Reading a nanobody interface with sporulation protein YpjB

Target, from Kroppenstedtia sporulation protein YpjB: MRWMVGLWVVLFWLGGSGWSWAAGGESVESWSQQAERVDRLVREGKGEEAREELSKLARSFSEGDFSDVHLSVEGIGALSGTLVELDRELVRVMTHPQKLKEASERMRLAFDALAHPSQPLWQGYVSRMGNDIREMERGIKKDHPETVLSGAEELKAHFRQIEPALWVSRNPETAGAVQSYVYSLERQAGKKPVPWVPLQSALEQWEHMIRPSILGKGEGALAITDEGPDWRMPALTVSGVLLFALGYVGWRKYRSERHEVVTPGRR

Starting nanobody: EVQLVESGGGLVQPGRSLTLSCAASGSISDLDVFGWYRQAPGKQRELVAAILDTNTLYADSVKGRFTISRDNAKNSIYLQMNSLRPEDTALYYCARHGYYNDPKNYWGQGTQVTVSS

Predicted structure:
Amino acid sequence: MRWMVGLWVVLFWLGGSGWSWAAGGESVESWSQQAERVDRLVREGKGEEAREELSKLARSFSEGDFSDVHLSVEGIGALSGTLVELDRELVRVMTHPQKLKEASERMRLAFDALAHPSQPLWQGYVSRMGNDIREMERGIKKDHPETVLSGAEELKAHFRQIEPALWVSRNPETAGAVQSYVYSLERQAGKKPVPWVPLQSALEQWEHMIRPSILGKGEGALAITDEGPDWRMPALTVSGVLLFALGYVGWRKYRSERHEVVTPGRR
Amino acid sequence: EVQLVESGGGLVQPGRSLTLSCAASGSISDLDVFGWYRQAPGKQRELVAAILDTNTLYADSVKGRFTISRDNAKNSIYLQMNSLRPEDTALYYCARHGYYNDPKNYWGQGTQVTVSS
Repeated sequence: MRWMVGLWVVLFWLGGSGWSWAAGGESVESWSQQAERVDRLVREGKGEEAREELSKLARSFSEGDFSDVHLSVEGIGALSGTLVELDRELVRVMTHPQKLKEASERMRLAFDALAHPSQPLWQGYVSRMGNDIREMERGIKKDHPETVLSGAEELKAHFRQIEPALWVSRNPETAGAVQSYVYSLERQAGKKPVPWVPLQSALEQWEHMIRPSILGKGEGALAITDEGPDWRMPALTVSGVLLFALGYVGWRKYRSERHEVVTPGRR
Repeated sequence: EVQLVESGGGLVQPGRSLTLSCAASGSISDLDVFGWYRQAPGKQRELVAAILDTNTLYADSVKGRFTISRDNAKNSIYLQMNSLRPEDTALYYCARHGYYNDPKNYWGQGTQVTVSS
């Protein structure tokens, strides 16, 4: 038995520099543990030690092996982005303690999501985002634009903490659709006057499309997950298309108004 | 800020090999993510391969046939394409990926690869 294990290791080493596939799972756990150590050092105010540990994490991650990890290029970019952002905050001449802690948390949540896909720490933000949505709905019912804007800003703030983790945890279409939803809500909430009807319509999508998409579940997917035809992917696709269409239409109108002064005659 | 110039495309027979090159100019970092994308006529642009320093990712359709690599001394990214098939015919783009908080990719102009008898 031990001789058979030794043979496996020897064969892989003799097979060349691609050996690291056996360490893929250990690499992901190691990155998550390094990210946690960096976050702890940041919280303890040990900026130089945090930067040293961050440099080790960045090297280990950039030289690691992605072959055993189901990770999109957007997910890789999100993880790299958290490292770059945190390093930038750590080297500022005038440190912003709150921004530093937030950047560190984004990084920790993203690497945790990679290592612990079944119970990721970032999921704790989803209920807070739901509360922000309900605050916006209350603001609409009471005709209080300040409450609507405050709720949208809080929603964006909570989303920003999990944004890189979402890109790690979900396919790019889903993560992109959620991002478009959140930023569209904040943009609409900031308009004068607040567009009550479109905004109400968008908020109603939270429970039926957005929240399930964030949690990796289609609206009926829990009842049929992993069995029979994979209808969950069509449900997520439809949700993504609808969210993209809403955000795309708003984005297209925004770009047209900024880009072109002459309106097409079709209205 | 980053300019990307692809080269190495052309007409090749099925089963042959081709190497694409991407020269990057401007400021680049070891933590920059580069990728090769392709777009066949009438289809969406799709990822072929990505690289972060030495760490690589491949589309399922090209695993075992294509190899992405990076030469930091030359600021160049390569795509070695072996065992080419007619369905590999596309306009191939090099890209530097944006971050989640700045999602804009930087794209090259593309190089045509045509696999035909």

The site is mostly helical. It includes the target's hydrophobic Phe61, Phe66, Val73, Ile76, Leu83 and Val84, its charged Glu63, Glu85 and Arg106, and a short loop at Gly64 and Asp65. All three binding loops of the nanobody, CDR1 to CDR3, reach it. Numbering runs sequentially along each chain rather than by an antibody scheme. Every structure and outcome here comes from computation, not measurement.

1. The binder's Thr54, in CDR2, only grazes target Ser62 and Glu63. Could T54N give the binder a tighter hold? Prediction: No, a looser hold. The mutant cannot be placed reliably on the target. Such light contacts do not explain the loss, though threonine may help shape the loop.

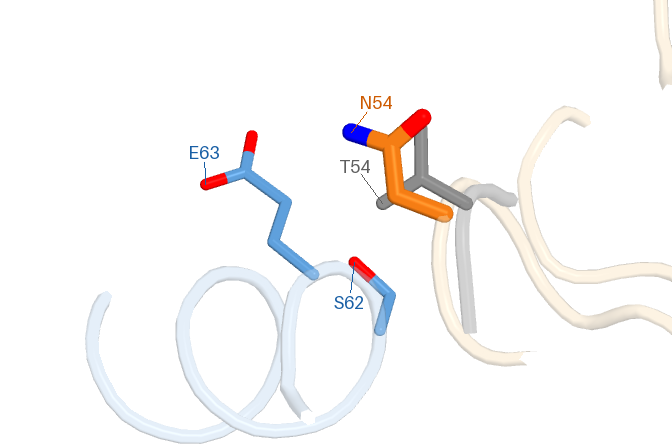
T54N overlaid on the earlier pose, with the old side chain gray, the new one orange, and target Ser62 and Glu63 blue. Only one of the repeated predictions is pictured each time, with dashes for its possible hydrogen bonds; some don't hold up in repeat predictions, and the text doesn't count them.

2. Leu52, in CDR2, nestles against target Phe61, Ser62, Phe66 and Ile76. Would L52N make the binder better? Prediction: Probably not; it looks worse. No dependable bound arrangement emerges. A polar amide is probably a poor partner for this largely oily patch.

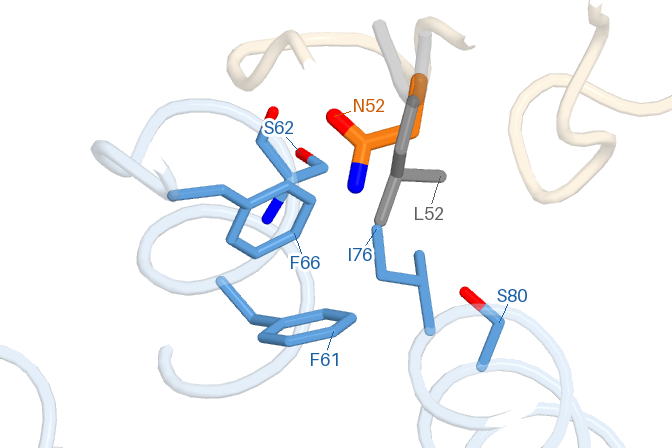
L52N overlaid on the earlier pose, near target Phe61, Phe66 and Ile76.

3. Leu31, in CDR1, rests on target Ala58, Leu83 and Val84. Imagine the best design so far with only L31I changed: how would its affinity compare? Prediction: Lower affinity. The mutant's placement is uncertain. Isoleucine is also hydrophobic but branches nearer the backbone, so shape or reach may matter here.

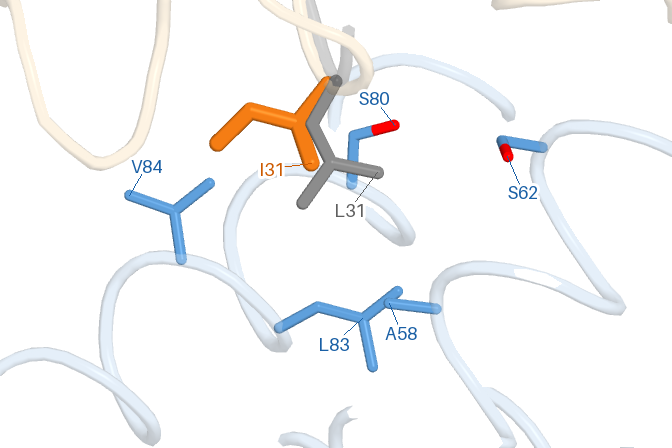
L31I overlaid on the earlier pose, near target Ala58, Leu83 and Val84.

4. Could L31N, replacing that same leucine against target Ala58, Leu83 and Val84, tighten the hold? Prediction: No, a looser hold. The model finds no convincing pose. Asparagine may bring polarity to the patch without enough hydrocarbon to cover it.

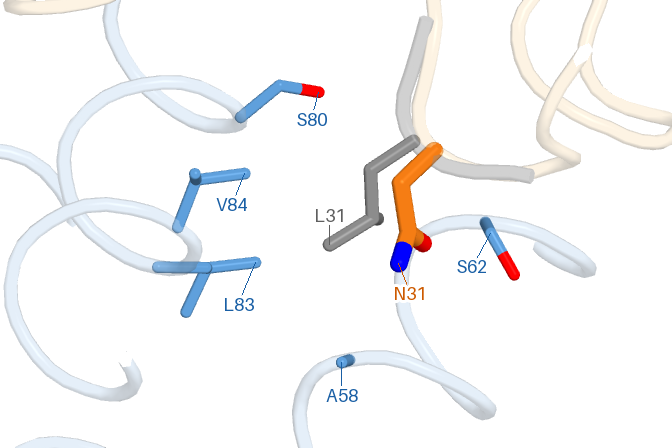
L31N overlaid on the earlier pose, near target Ala58, Leu83 and Val84.

5. Leu57, in CDR2, brushes target Leu71, Val73 and Ile76. Would L57Y improve the binder? Prediction: Probably not; it looks unchanged. The tyrosine finds no lasting contact. The pose shifts, and binder Asn55 loses its contact with target Asp65 and its hydrogen bond to the target's Phe66 backbone. The ring seems to add nothing, and leucine stays.

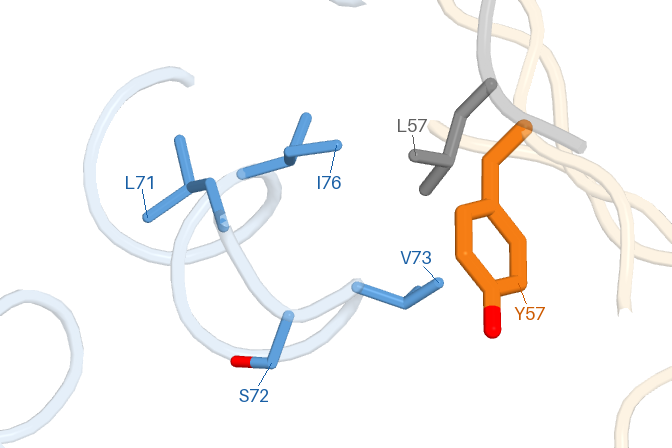
L57Y with target Leu71, Val73 and Ile76.

6. Suppose the only mutation is L52Y, at the leucine lying against target Phe61, Ser62, Phe66 and Ile76. How would affinity compare? Prediction: Lower affinity. There is no trustworthy pose to inspect. Aromatic rings often pack well together, but tyrosine may be too bulky for this space.

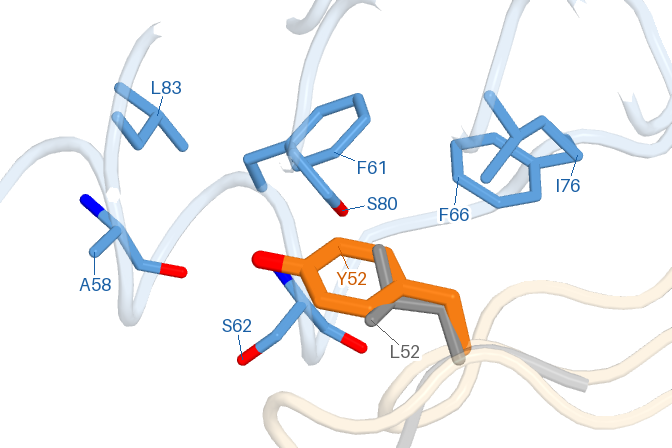
L52Y overlaid on the earlier pose, near target Phe61, Phe66 and Ile76.

7. Tyr99, in CDR3, lies against target Gly81. Could Y99M strengthen the hold? Prediction: No, a weaker hold. How this mutant sits is unresolved. Glycine leaves a flat spot on a helix, which a ring may cover better than a flexible chain.

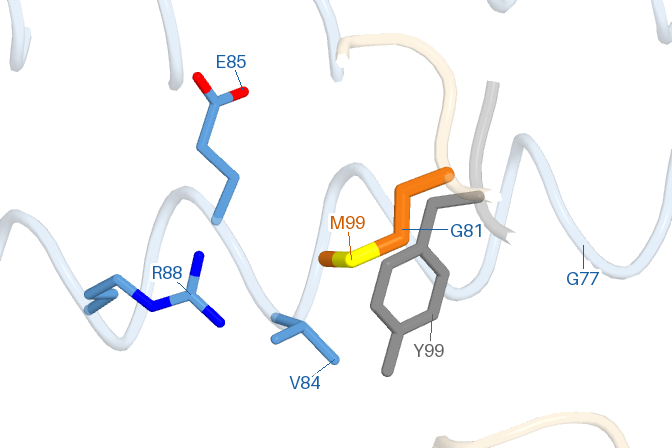
Y99M with target Gly77, Gly81, Val84 and Glu85.

8. Asp53, in CDR2, touches target Ser62 and sits near target Glu63, another negative charge. Would D53G make the binder better? Prediction: Probably, yes, and by a wide margin. Gly53 hardly meets Ser62, but the pose shifts and binder Tyr99 gains target Ser80 and Val84. Binder Asn55 now hydrogen-bonds to the backbone of target Asp65 instead of Phe66, and stops packing against Asp65. Removing the side chain may give the loop room and flexibility, besides easing repulsion. D53G is carried forward.

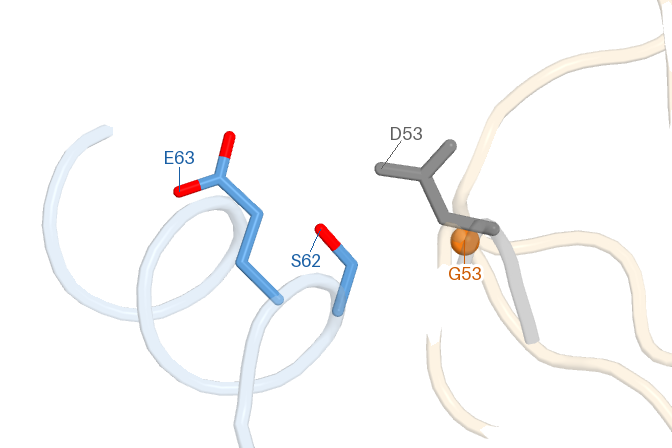
D53G with target Ser62 and Glu63.

9. Asn55, in CDR2, hydrogen-bonds to the target backbone at Phe61, Gly64 and Asp65, and leans on Gly64 and Phe66. Imagine adding only N55Q to the best design so far: how would affinity compare? Prediction: Roughly unchanged. Glutamine keeps the packing without the hydrogen bonds, and in the shifted pose the binder's framework Leu47 leaves target Val73. Those bonds may bring little net benefit. The mutation is not kept.

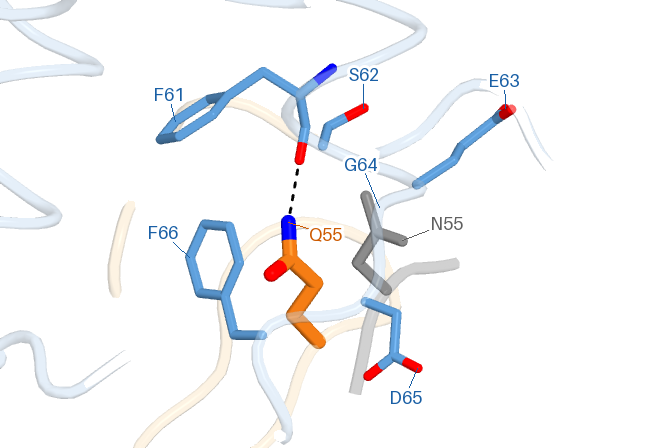
N55Q with target Phe61, Gly64, Asp65 and Phe66.

10. Could N55I, replacing the asparagine bonded to target Phe61, Gly64 and Asp65, give a tighter hold? Prediction: No, a far looser hold. Isoleucine touches only target Phe66, which binder Leu52 loses as the pose moves. A hydrophobic side chain branched near the backbone may keep CDR2 from settling against the target's loop.

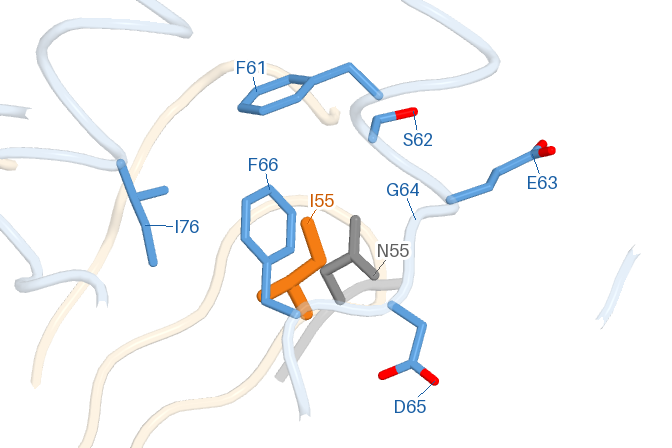
N55I with target Phe61, Gly64, Asp65 and Phe66.

11. N55G removes the side chain that bonds to target Phe61, Gly64 and Asp65. Would it make the binder better? Prediction: Probably, yes. The pose adjusts, and the backbone of Gly55 hydrogen-bonds to that of target Ser62. Glycine's small size and flexibility probably let the two main chains fit closely. N55G joins D53G in the best design so far.

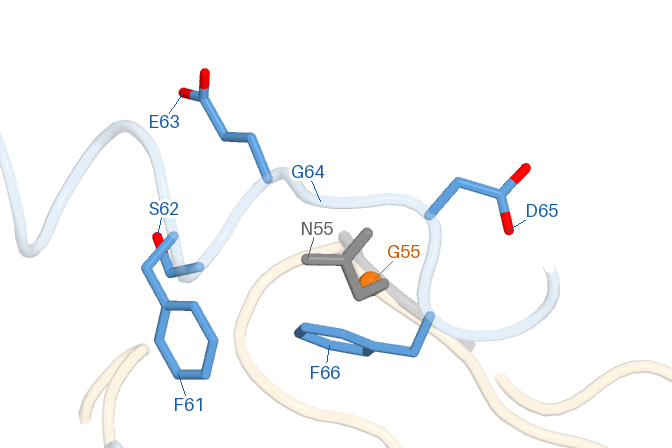
N55G with target Phe61 through Phe66.

12. Binder Leu31 still covers target Ala58, Leu83 and Val84, and its backbone now hydrogen-bonds to target Ser80. With L31Q as the only further change, how would affinity compare? Prediction: Comparable affinity. Glutamine retains just the Ser80 bond and the Val84 contact. Binder Tyr58 gains a backbone hydrogen bond to target Ser67, while binder Tyr99 loses Val84. Glutamine, longer than asparagine, may partly mimic leucine, or the improved CDR2 may make this position more forgiving. Leucine stays.

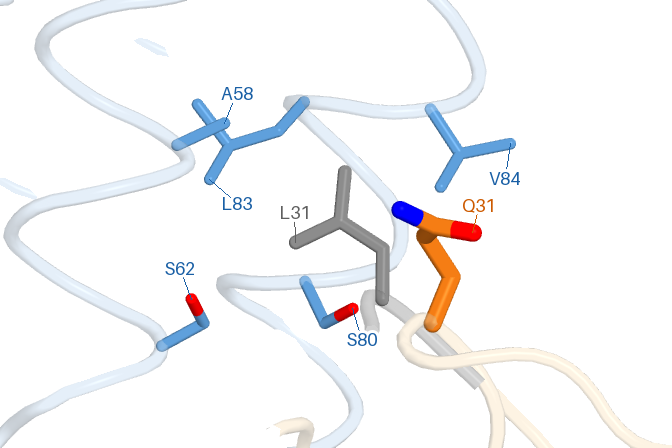
L31Q with target Ala58, Ser80, Leu83 and Val84.

13. His97, in CDR3, rests on target Val73. Could H97Y tighten the hold? Prediction: No, a looser hold. Tyrosine still meets Val73, but binder Leu57 loses that residue and binder Tyr99 loses target Val84. The larger ring probably nudges the binder into a poorer pose.

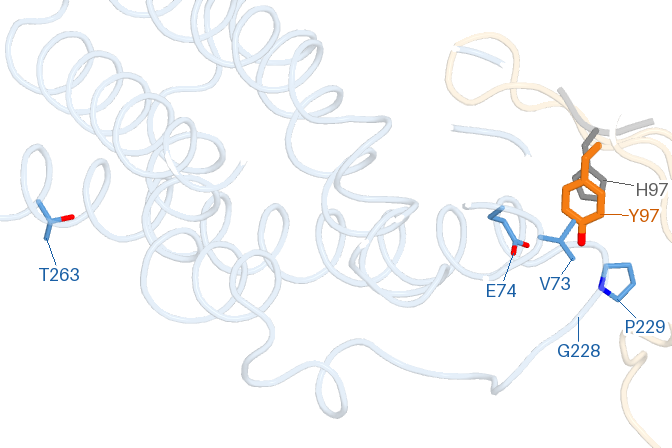
H97Y with target Val73 and Glu74.

14. Binder Gly55 shares a main-chain hydrogen bond with target Ser62. Would G55D improve the binder? Prediction: Probably not; it looks far worse. Aspartate contacts target Gly64 and Phe66 and bonds to the latter's backbone, but lies near target Asp65. The pose shifts, separating binder Leu57 from target Val73. Charge repulsion and the loss of glycine's close fit likely outweigh the new contacts.

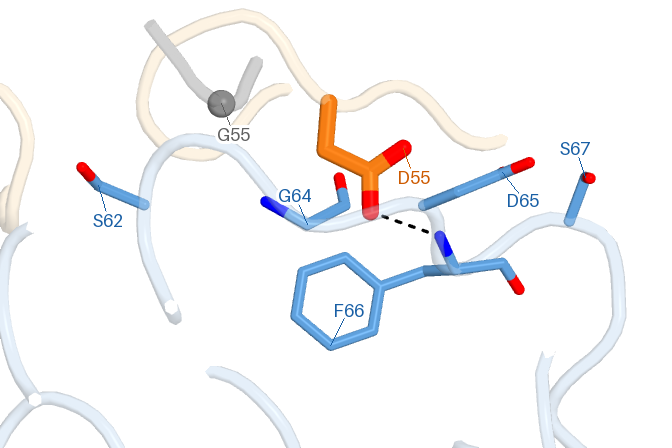
G55D with target Ser62, Gly64, Asp65 and Phe66.

15. Binder Gly53 only skims target Ser62. Imagine a mutant differing from the best design so far by G53A alone: how would its affinity compare? Prediction: Much lower affinity. No reliable pose is found. Since alanine is uncharged, glycine's advantage here seems to go beyond avoiding repulsion: even a methyl group may crowd or constrain the loop.

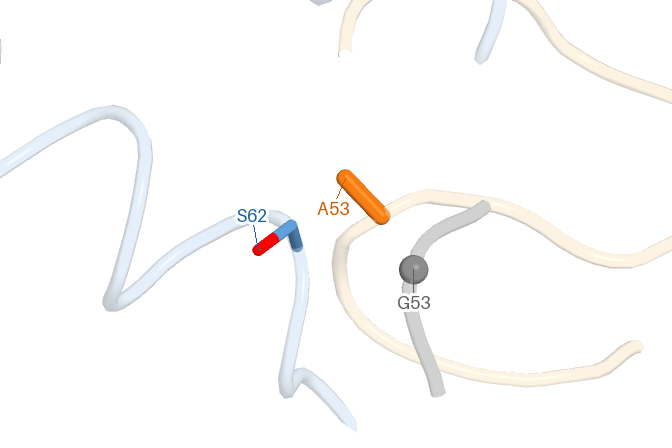
G53A overlaid on the earlier pose, near target Ser62.

16. Binder Leu52 now contacts target Phe61, Ser62, Phe66, Ile76 and Ser80. Could L52F give a tighter hold? Prediction: No, a much looser hold. Phenylalanine keeps only Phe66 and Ile76. As the pose moves, binder Leu57 loses target Val73 and Ile76, and binder Tyr99 loses target Val84. The ring appears to fit badly even without tyrosine's hydroxyl.

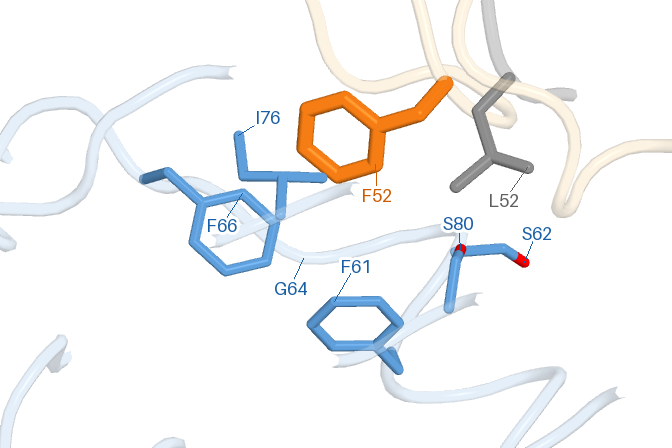
L52F with target Phe61, Phe66, Ile76 and Ser80.

17. Val33, in CDR1, touches target Ile76. Would V33L make the binder better? Prediction: Probably, yes. Leucine keeps Ile76 and also reaches target Val73, while binder Leu57 gains target Ser67. The longer side chain likely fills spare room over this hydrophobic surface. V33L is kept.

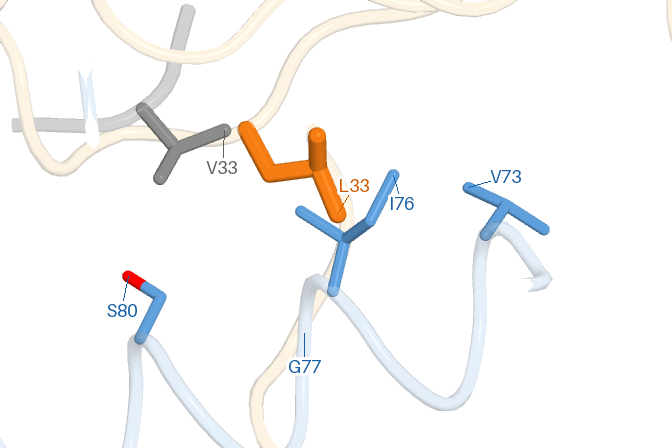
V33L with target Val73 and Ile76.

The best design overall combines V33L, D53G and N55G. It is predicted to be far better than the start, and its interface is modelled with confidence.

Final nanobody: EVQLVESGGGLVQPGRSLTLSCAASGSISDLDLFGWYRQAPGKQRELVAAILGTGTLYADSVKGRFTISRDNAKNSIYLQMNSLRPEDTALYYCARHGYYNDPKNYWGQGTQVTVSS

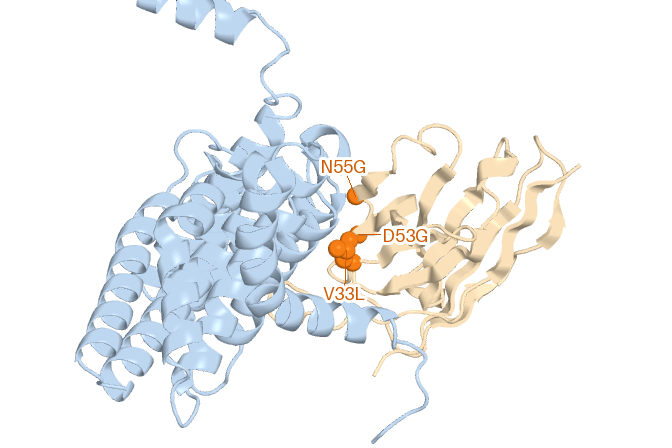
The final complex, with the target pale blue, the binder pale orange and the side chains that differ from the start as orange spheres.

What, then, does this target want from a binder? The predictions favor hydrophobic side chains of the right shape: Leu52 against target Phe61, Phe66 and Ile76, Leu33 over target Val73 and Ile76, and Leu31 on target Ala58, Leu83 and Val84, although glutamine is tolerated at 31 in a later design. They also favor glycine at binder positions 53 and 55, with the CDR2 backbone hydrogen-bonding directly to that of target Ser62, Gly64 and Phe66.

In CDR3, they favor keeping His97 on target Val73 and Tyr99 over target Gly81. Binder Tyr100 packs broadly and hydrogen-bonds to target Glu85 and Arg106, though no mutant tests its importance.

The predictions argue against aromatic rings or asparagine at binder position 52, even a small side chain at 53, and negative charge near target Glu63 and Asp65. They also disfavor isoleucine at 31 or 55, asparagine at 31 or 54, tyrosine at 97 and methionine at 99 of the binder.